Designing a nanobody against a STAS-like domain

The target is a STAS-like domain-containing protein from a Hyphomicrobiales bacterium: MIRVLDIVPSADTTEQGLALLTHLLRGLRQEGDVVISFDGLRTATPSFVNASFVELLRDYPLEEIKRRVKVVKSTRLINEVIKERLFREAKLRAA

The starting nanobody, numbered sequentially rather than by an antibody scheme, is: QVQLQESGGGLVQAGGSLRLSCAASGNIRGILFMGWYRQAPGKEREFVAAIYVNGITDYADSVKGRFTISRDNAKNTVYLQMNSLKPEDTAVYYCASYNGRYWGQGTQVTVSS

The two are predicted to dock like this:
């Protein structure tokens, strides 16, 4: 399990998102699921989400991301930003 | 599709060095990581090294301190500098990307004693 606050002090910037991306990629290189905890965070910016979760679409299809990347201890606001940004980018690539 | 082309393999004496290259082409928009795996005859393919988009690197314990992975983004090429080579490093070395879904054809490394 990867806890966002163990990696970065907040979920606000592109640089913070890139730090999380590295941990996502290390996890995805191995077999099994990658579990990300947002414990202690109430929000995440689009900049953070774009640089972390959305960047995975360059190497991974959306269906694999949905299956293998599990978000826990999150908020509705964080989940909405992640979902909206991922699905928008995946739809643009399919069009 | 992504195409991966390895080069730089060969025969070298123990203690010697080789530098492997992996050039990526095709639909390579922002490859997030590239890595090296190896397979000796009769053995399963094993992880050697990886480099991520932010430049962080990972190594198998058996090569740590002897091998260095690096990337030239302008050439879309990843290098594996292999120093202090041992006979047990003998294998076909494969470049891989996209969570191991794309593989090169392999390059033979043979380390003689």
């Amino acid at each position: 399990m990867i806890r966002v606050l163990d990696i970065v002090p907040s979920a606000d910037t592109t640089e913070q998102g890139l730090a999380l991306l590295t941990h996502l990629l290390r996890g995805l290189r191995q077999e099994g699921d990658v579990v990300i905890s947002f414990d202690g965070l109430r929000t995440a910016t689009p900049s953070f989400v774009n640089a972390s979760f959305v960047e995975l679409l360059r190497d991974y299809p959306l269906e694999e991301i949905k299956r293998r990347v599990k978000v826990v201890k999150s908020t509705r606001l964080i989940n909405e930003v992640i979902k909206e940004r991922l699905f928008r980018e995946a739809k643009l690539r399919a069009a | 599709q992504v195409q991966l082309q390895e080069s730089g393999g060969g025969l070298v004496q123990a203690g010697g060095s080789l530098r492997l290259s992996c050039a990526a082409s095709g639909n390579i928009r922002g490859i997030l990581f590239m890595g090296w795996y190896r397979q000796a005859p009769g053995k399963e393919r094993e992880f050697v090294a990886a480099i991520y988009v932010n430049g962080i690197t990972d190594y198998a314990d058996s090569v740590k301190g002897r091998f260095t992975i690096s990337r030239d983004n302008a050439k879309n090429t990843v290098y594996l500098q292999m120093n202090s080579l041992k006979p047990e490093d003998t294998a076909v070395y494969y470049c891989a990307s996209y969570n191991g879904r794309y593989w090169g054809q392999g390059t033979q490394v043979t380390v003689s004693s």

All structures and binding outcomes here are computed predictions, not laboratory measurements.

What does N54->D do in the nanobody's CDR2? N54 has no reliable contacts, since the starting design has no dependable pose on the target. The swap is predicted to be deleterious, and the start remains the working design. The acidic variant cannot be placed either, so contacts offer no explanation.

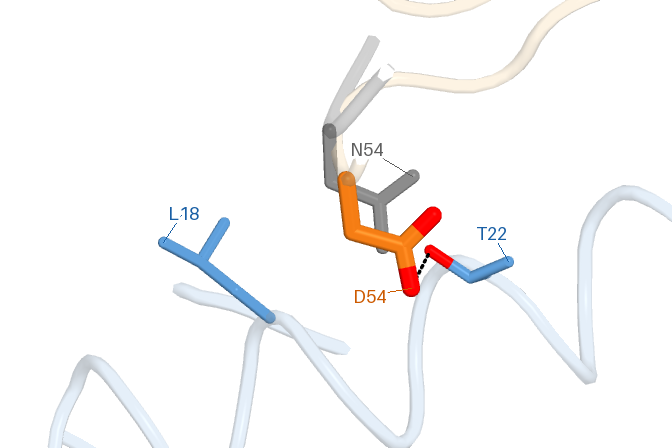
N54->D near target L18 and T22, with the old side chain gray, the new one orange and target residues blue, as in all the close-ups. Throughout, dashed lines are the polar contacts of just the one model drawn; the text follows the consensus of the predictions, so the two can differ.

How does F33->W fare in CDR1, where F33 likewise has no known partners? Predicted affinity increases, and W33 enters the working design. It lightly brushes target L25, D59 and Y60. The larger ring may help the nanobody settle, though such faint contacts explain little.

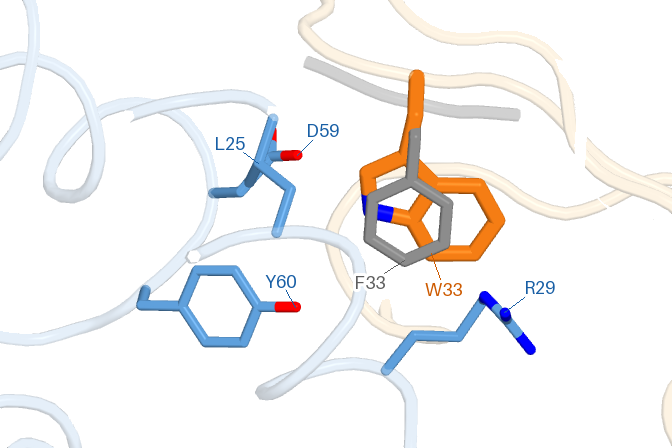
F33->W with target L25, R29, D59 and Y60.

CDR2's Y52 lies against target T22, L25 and R26 and hydrogen-bonds to target R29, so what follows from Y52->G? The variant ranks far lower and is dropped. It has no reliable pose, probably because glycine leaves nothing to cover this stretch of helix and makes the loop more flexible.

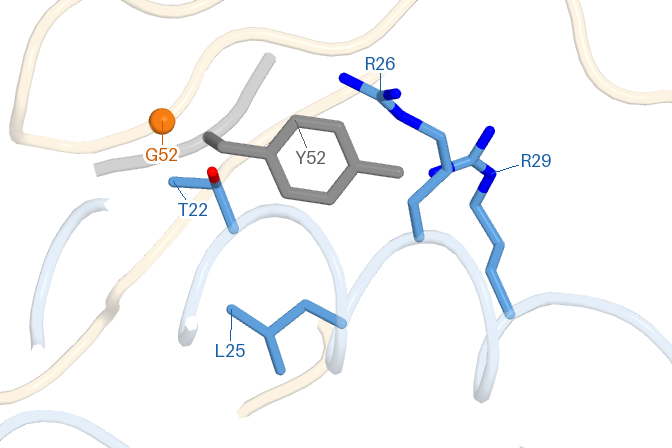
Y52->G with target T22, L25, R26 and R29.

What about L32->Y, at a CDR1 leucine nestled among target L25, E55, R58 and D59? Predicted affinity decreases sharply, and L32 stays. The model can no longer place the nanobody with confidence, suggesting that the space between these helical residues suits leucine but not a long, rigid ring.

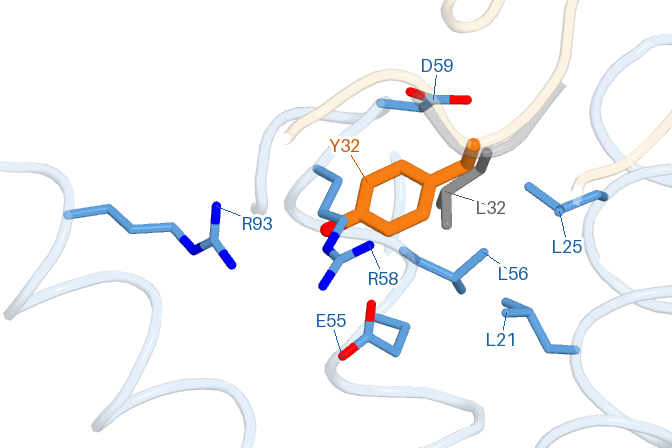
L32->Y laid onto the earlier design's pose, with target residues including L25, E55, R58 and D59.

In CDR3, N99 rests against target Y60 and hydrogen-bonds to target E64. What is the effect of N99->A? It is predicted to be beneficial and is carried forward. Alanine makes no consistent target contact, so the contacts do not account for the gain. Perhaps the loop sits more comfortably with a smaller residue.

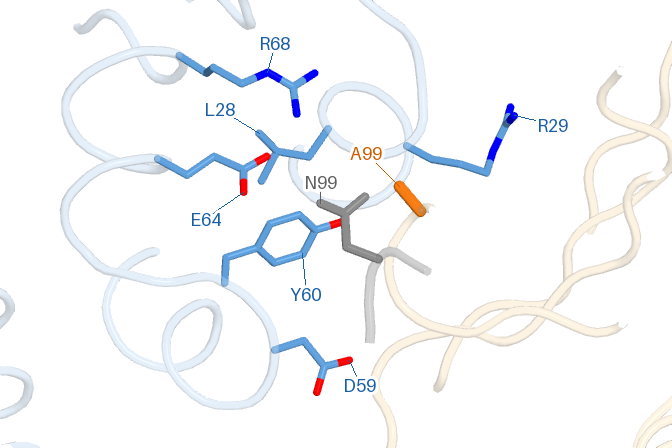
N99->A with target residues including D59, Y60 and E64.

L32 now touches target L25, E55, L56, R58 and D59, and its backbone hydrogen-bonds to D59. Where does L32->P lead? The design ranks much lower and is discarded. Proline contacts only target D59, and the pose shifts. The nanobody's W33 gains contacts with target D59 and Y60, including a backbone hydrogen bond to D59, but its Y52 loses target R26, its N54 loses a hydrogen bond to target T22, and its Y98 leaves D59. Proline lacks both leucine's reach and a backbone NH, and either could matter.

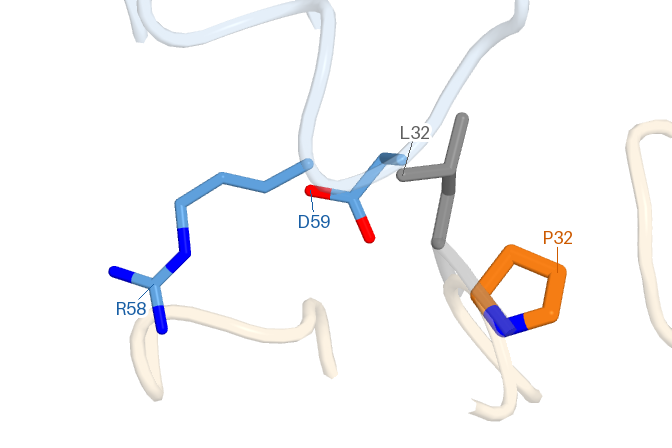
L32->P with target R58 and D59, the old binder laid onto the new pose.

What happens with Y98->S, at a CDR3 tyrosine that leans on target D59? Predicted affinity increases greatly, and S98 joins the working design. Serine hydrogen-bonds to target D59 and sits against both D59 and Y60, while the nanobody's R101 gives up a hydrogen bond to the D59 backbone. A hydroxyl on a short side chain probably reaches the carboxylate while letting the loop draw close.

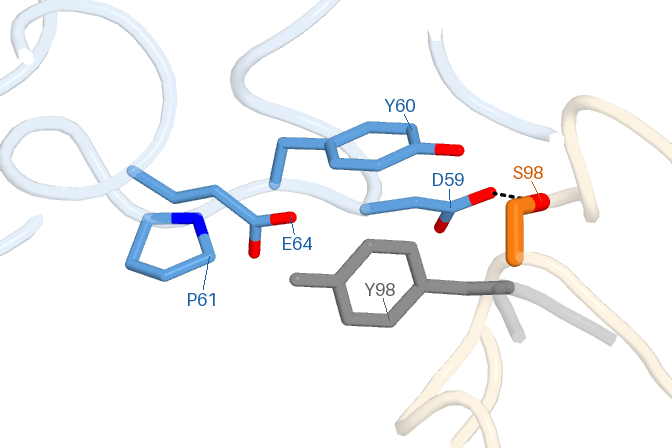
Y98->S with target D59, Y60, P61 and E64.

With S98 present, W33 lies against target L25 and R29 and hydrogen-bonds to target Y60. How does the reversal W33->F compare? It is predicted to be strongly deleterious, so W33 remains. Phenylalanine still touches target L25 and R29 but makes no bond to Y60. That points to the indole NH, perhaps along with the larger ring, as tryptophan's advantage.

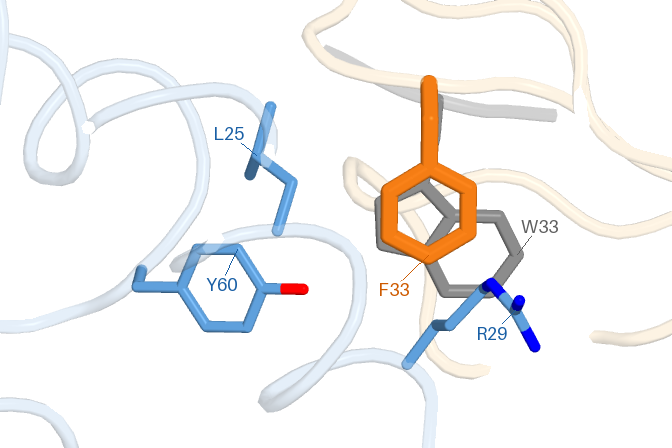
W33->F with target L25, R29 and Y60.

What comes of A50->Y + V53->Y + N54->Y in CDR2? Beforehand, A50 grazes target R29, V53 grazes target R58, and N54 hydrogen-bonds to target T22. Predicted affinity decreases steeply, and none of the swaps is kept. No dependable pose emerges. The added rings may crowd the target's helices, but no single swap can be blamed.

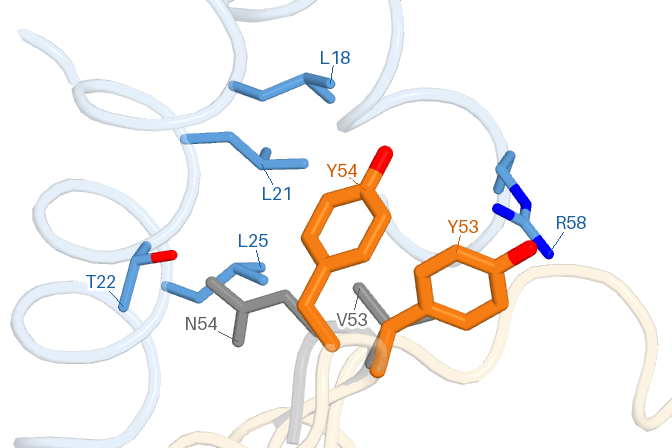
V53->Y and N54->Y laid onto the earlier design's pose, with target residues including T22, L25 and R58.

How does the nanobody respond to I31->L + L32->Y + A99->V? CDR1's I31 only skims target R58 and D59, and CDR3's A99 skims D59. L32 contacts target L25, L56, R58, D59 and Y60, with its backbone bond to D59. The combination ranks far lower and is set aside. Its placement is uncertain. L32->Y had that effect alone and may be enough here, which leaves the other two swaps unjudged.

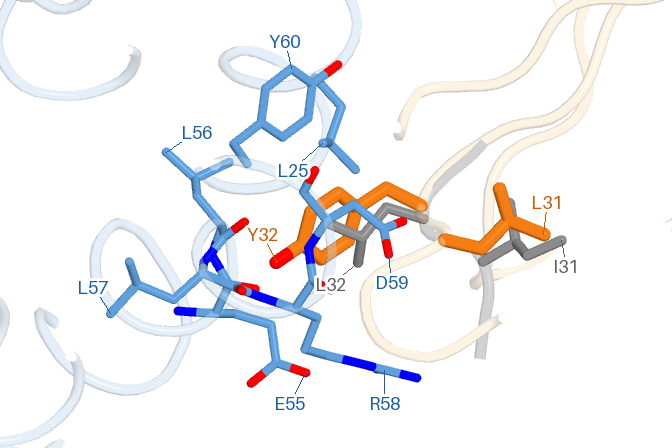
I31->L and L32->Y laid onto the earlier design's pose, with target residues including L25, L56, R58, D59 and Y60.

What results from G30->R + W33->R + S98->G? CDR1's G30 is in faint contact with target R58 and D59, W33 meets target L25 and R29 and bonds to Y60, and S98 bonds to target D59 and touches Y60. A large decrease in affinity is predicted, and the working design stands. The nanobody adopts a different pose, where R30 has no lasting partner and G98 just brushes target E55 and R58. R33 forms salt bridges with target E55 and D59 and a backbone hydrogen bond to target R58, but also lies against that like-charged arginine. The new charge pairs apparently cannot replace what is lost, though the swaps cannot be separated.

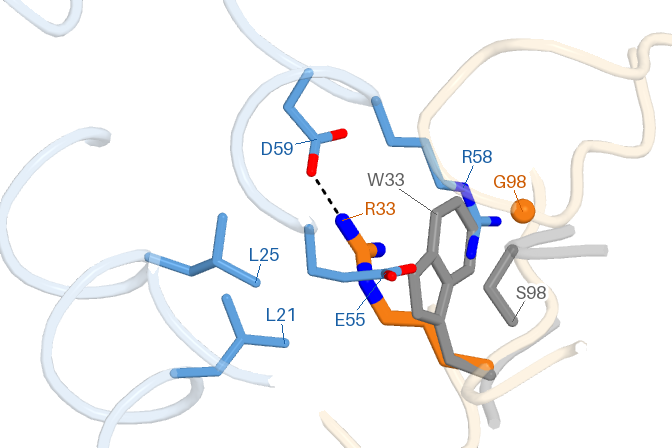
W33->R and S98->G with target residues including E55, R58 and D59, the old binder laid onto the new pose.

S98 hydrogen-bonds to the acidic target D59 and touches target Y60. What does S98->R do there? It is predicted to be highly deleterious, and serine stays. Arginine forms a salt bridge with D59, bonds to its backbone and still touches Y60, but the nanobody's L32 loses target Y60 and its W33 loses target L25. The long side chain probably makes its own contacts at the expense of CDR1's fit.

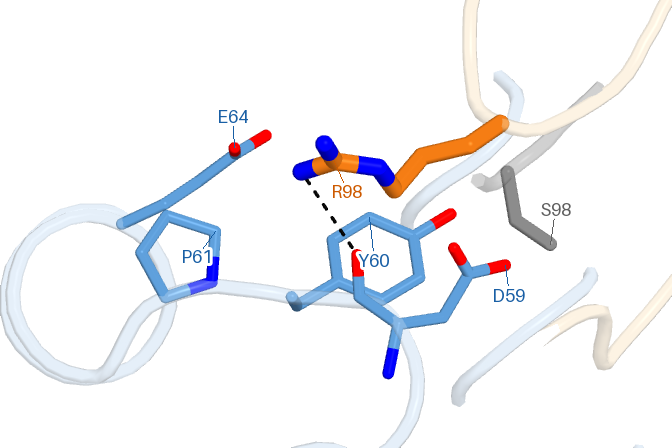
S98->R with target D59, Y60, P61 and E64.

How does R29->S + M34->V + V53->I turn out? The nanobody's R29 in CDR1 and V53 in CDR2 each graze target R58, while CDR1's M34 has no persistent target contact. The variant ranks higher and becomes the working design. I53 now rests against target R58, and neither S29 nor V34 holds a contact. Isoleucine's extra carbon may improve packing, and removing the nanobody's arginine may ease repulsion from target R58, but no swap is isolated.

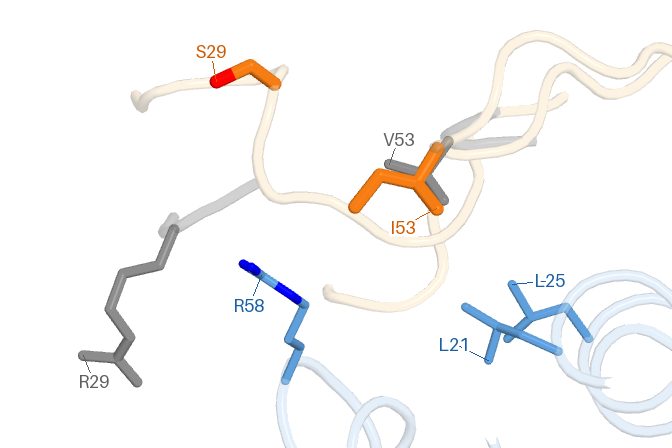
V53->I and the nanobody's R29->S with target L21, L25 and R58.

What is the effect of A50->Q, where the CDR2 alanine is just within reach of target R29? Predicted affinity decreases greatly, so A50 is retained. The variant finds no reliable pose. Glutamine could in principle hydrogen-bond to arginine, but this result and the earlier combination containing Y50 both fit a site with little spare room.

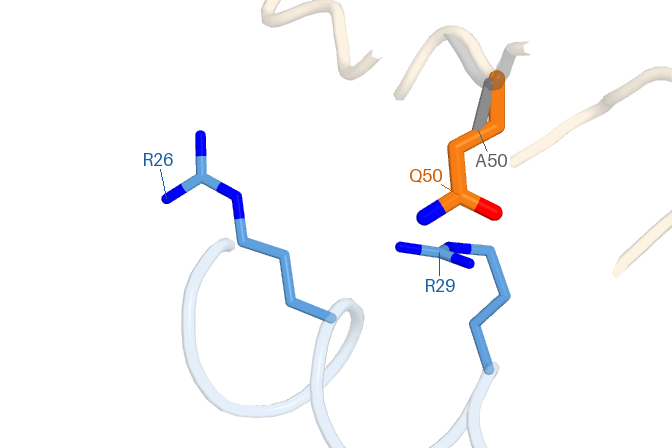
A50->Q laid onto the earlier design's pose, with target R26 and R29.

How does S98->L compare, given serine's bond to target D59 and contact with target Y60? It ranks lower and is not adopted. Leucine only skims D59, although the nanobody's A99 gains contact with Y60 and its R101 regains the bond to the D59 backbone. These apparently fall short of replacing a hydroxyl that bonds to the aspartate.

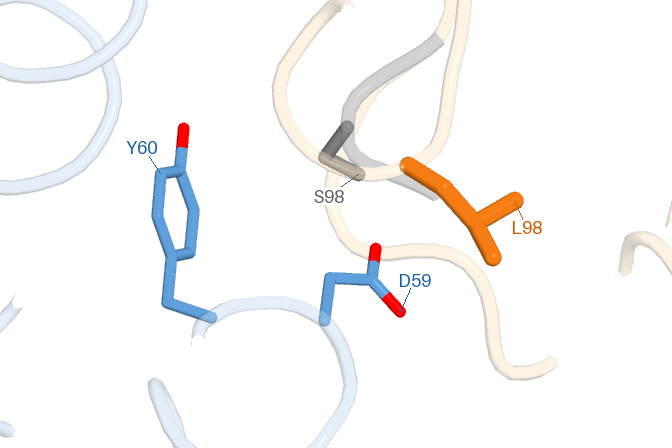
S98->L with target D59 and Y60.

Y52 now lies against target L25 and R26 and hydrogen-bonds to target R29. What does Y52->Q change? The swap is predicted to be about neutral, and the working design keeps tyrosine. Glutamine touches target T22 and L25 and bonds to the T22 backbone, while the nanobody's A50 settles against target R29. Taken with the glycine result, this suggests that the position needs a side chain that reaches the helix, but not necessarily a ring.

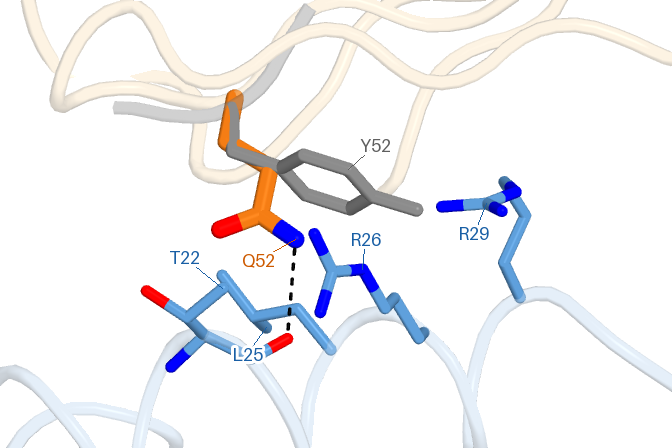
Y52->Q with target T22, L25, R26 and R29.

What about I31->Q, at a CDR1 residue that merely brushes target D59? Predicted affinity decreases, and I31 stays. Glutamine brushes D59 in the same way, so the contacts leave the difference unexplained. Isoleucine may help to shape the loop that carries L32 and W33.

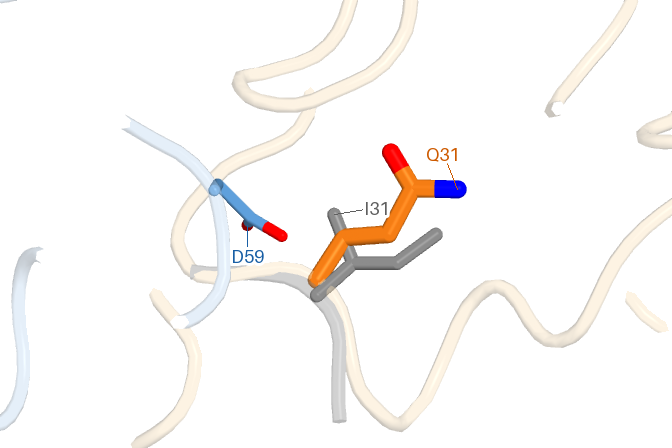
I31->Q with target D59.

How does L32->Y fare in the present working design, where leucine contacts target L25, L56, R58, D59 and Y60 and its backbone bonds to D59? The swap is predicted to be severely deleterious and is rejected. Again the nanobody has no trustworthy placement. The changes accumulated elsewhere do not seem to have made room for tyrosine.

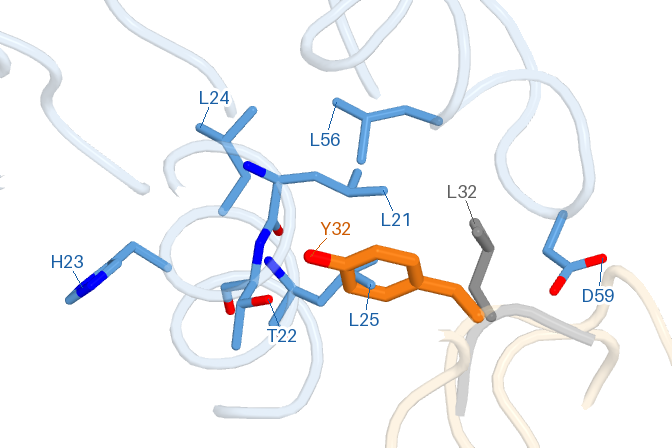
L32->Y laid onto the earlier design's pose, with target residues including L25, L56 and D59.

What does S98->G do by itself, at the serine that bonds to target D59 and touches target Y60? The design ranks far lower, and S98 remains. Glycine hardly meets D59, while the nanobody's A99 picks up Y60 and its R101 bonds to the D59 backbone, as with leucine. Small size alone seems insufficient. The hydroxyl probably matters, and glycine's flexibility may add a further cost.

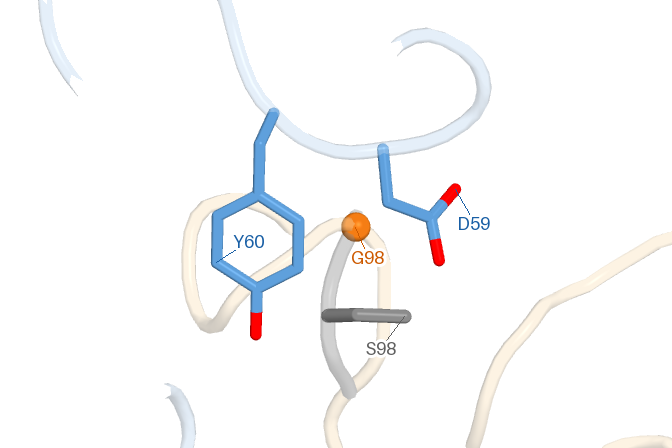
S98->G with target D59 and Y60.

The best design overall carries R29->S + F33->W + M34->V + V53->I + Y98->S + N99->A. It ranks far higher than the start and has a confidently predicted interface.

Its sequence is: QVQLQESGGGLVQAGGSLRLSCAASGNISGILWVGWYRQAPGKEREFVAAIYINGITDYADSVKGRFTISRDNAKNTVYLQMNSLKPEDTAVYYCASSAGRYWGQGTQVTVSS

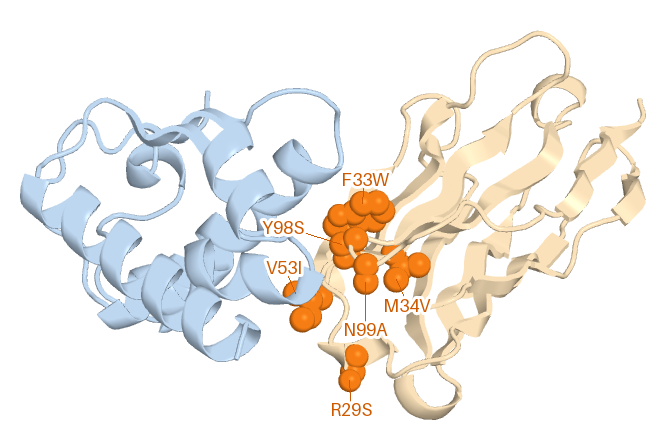
The final complex, with the target pale blue, the binder pale orange and side chains that differ from the start as orange spheres.

The predictions favor a binder that covers the target's helical T22, L25, R26 and R29 together with L56, R58, D59 and the loop residue Y60. At nanobody position 32 they favor leucine, whose compact hydrophobic side chain fits among target L25, L56, R58, D59 and Y60 while its backbone bonds to D59. Position 33 does best with tryptophan, which lies against target L25 and R29 and bonds to Y60. Position 98 does best with serine, small and able to hydrogen-bond to target D59, with alanine beside it at 99.

In CDR2, the predictions accept tyrosine or glutamine at 52 against target L25, and favor a small residue at 50. The nanobody's I53 rests on target R58, its N54 bonds to target T22, and its I56 touches T22. Its D58 forms salt bridges with target R26 and R29, and its framework F47 meets target R29, though positions 47, 56 and 58 are never varied.

The predictions disfavor tyrosine or proline at nanobody position 32, phenylalanine at 33, glycine at 52, glutamine at 31 or 50, and tyrosine, arginine, leucine or glycine at 98. Both designs that add salt bridges to target D59 rank far lower, so close fit around that aspartate appears to matter more than opposite charge.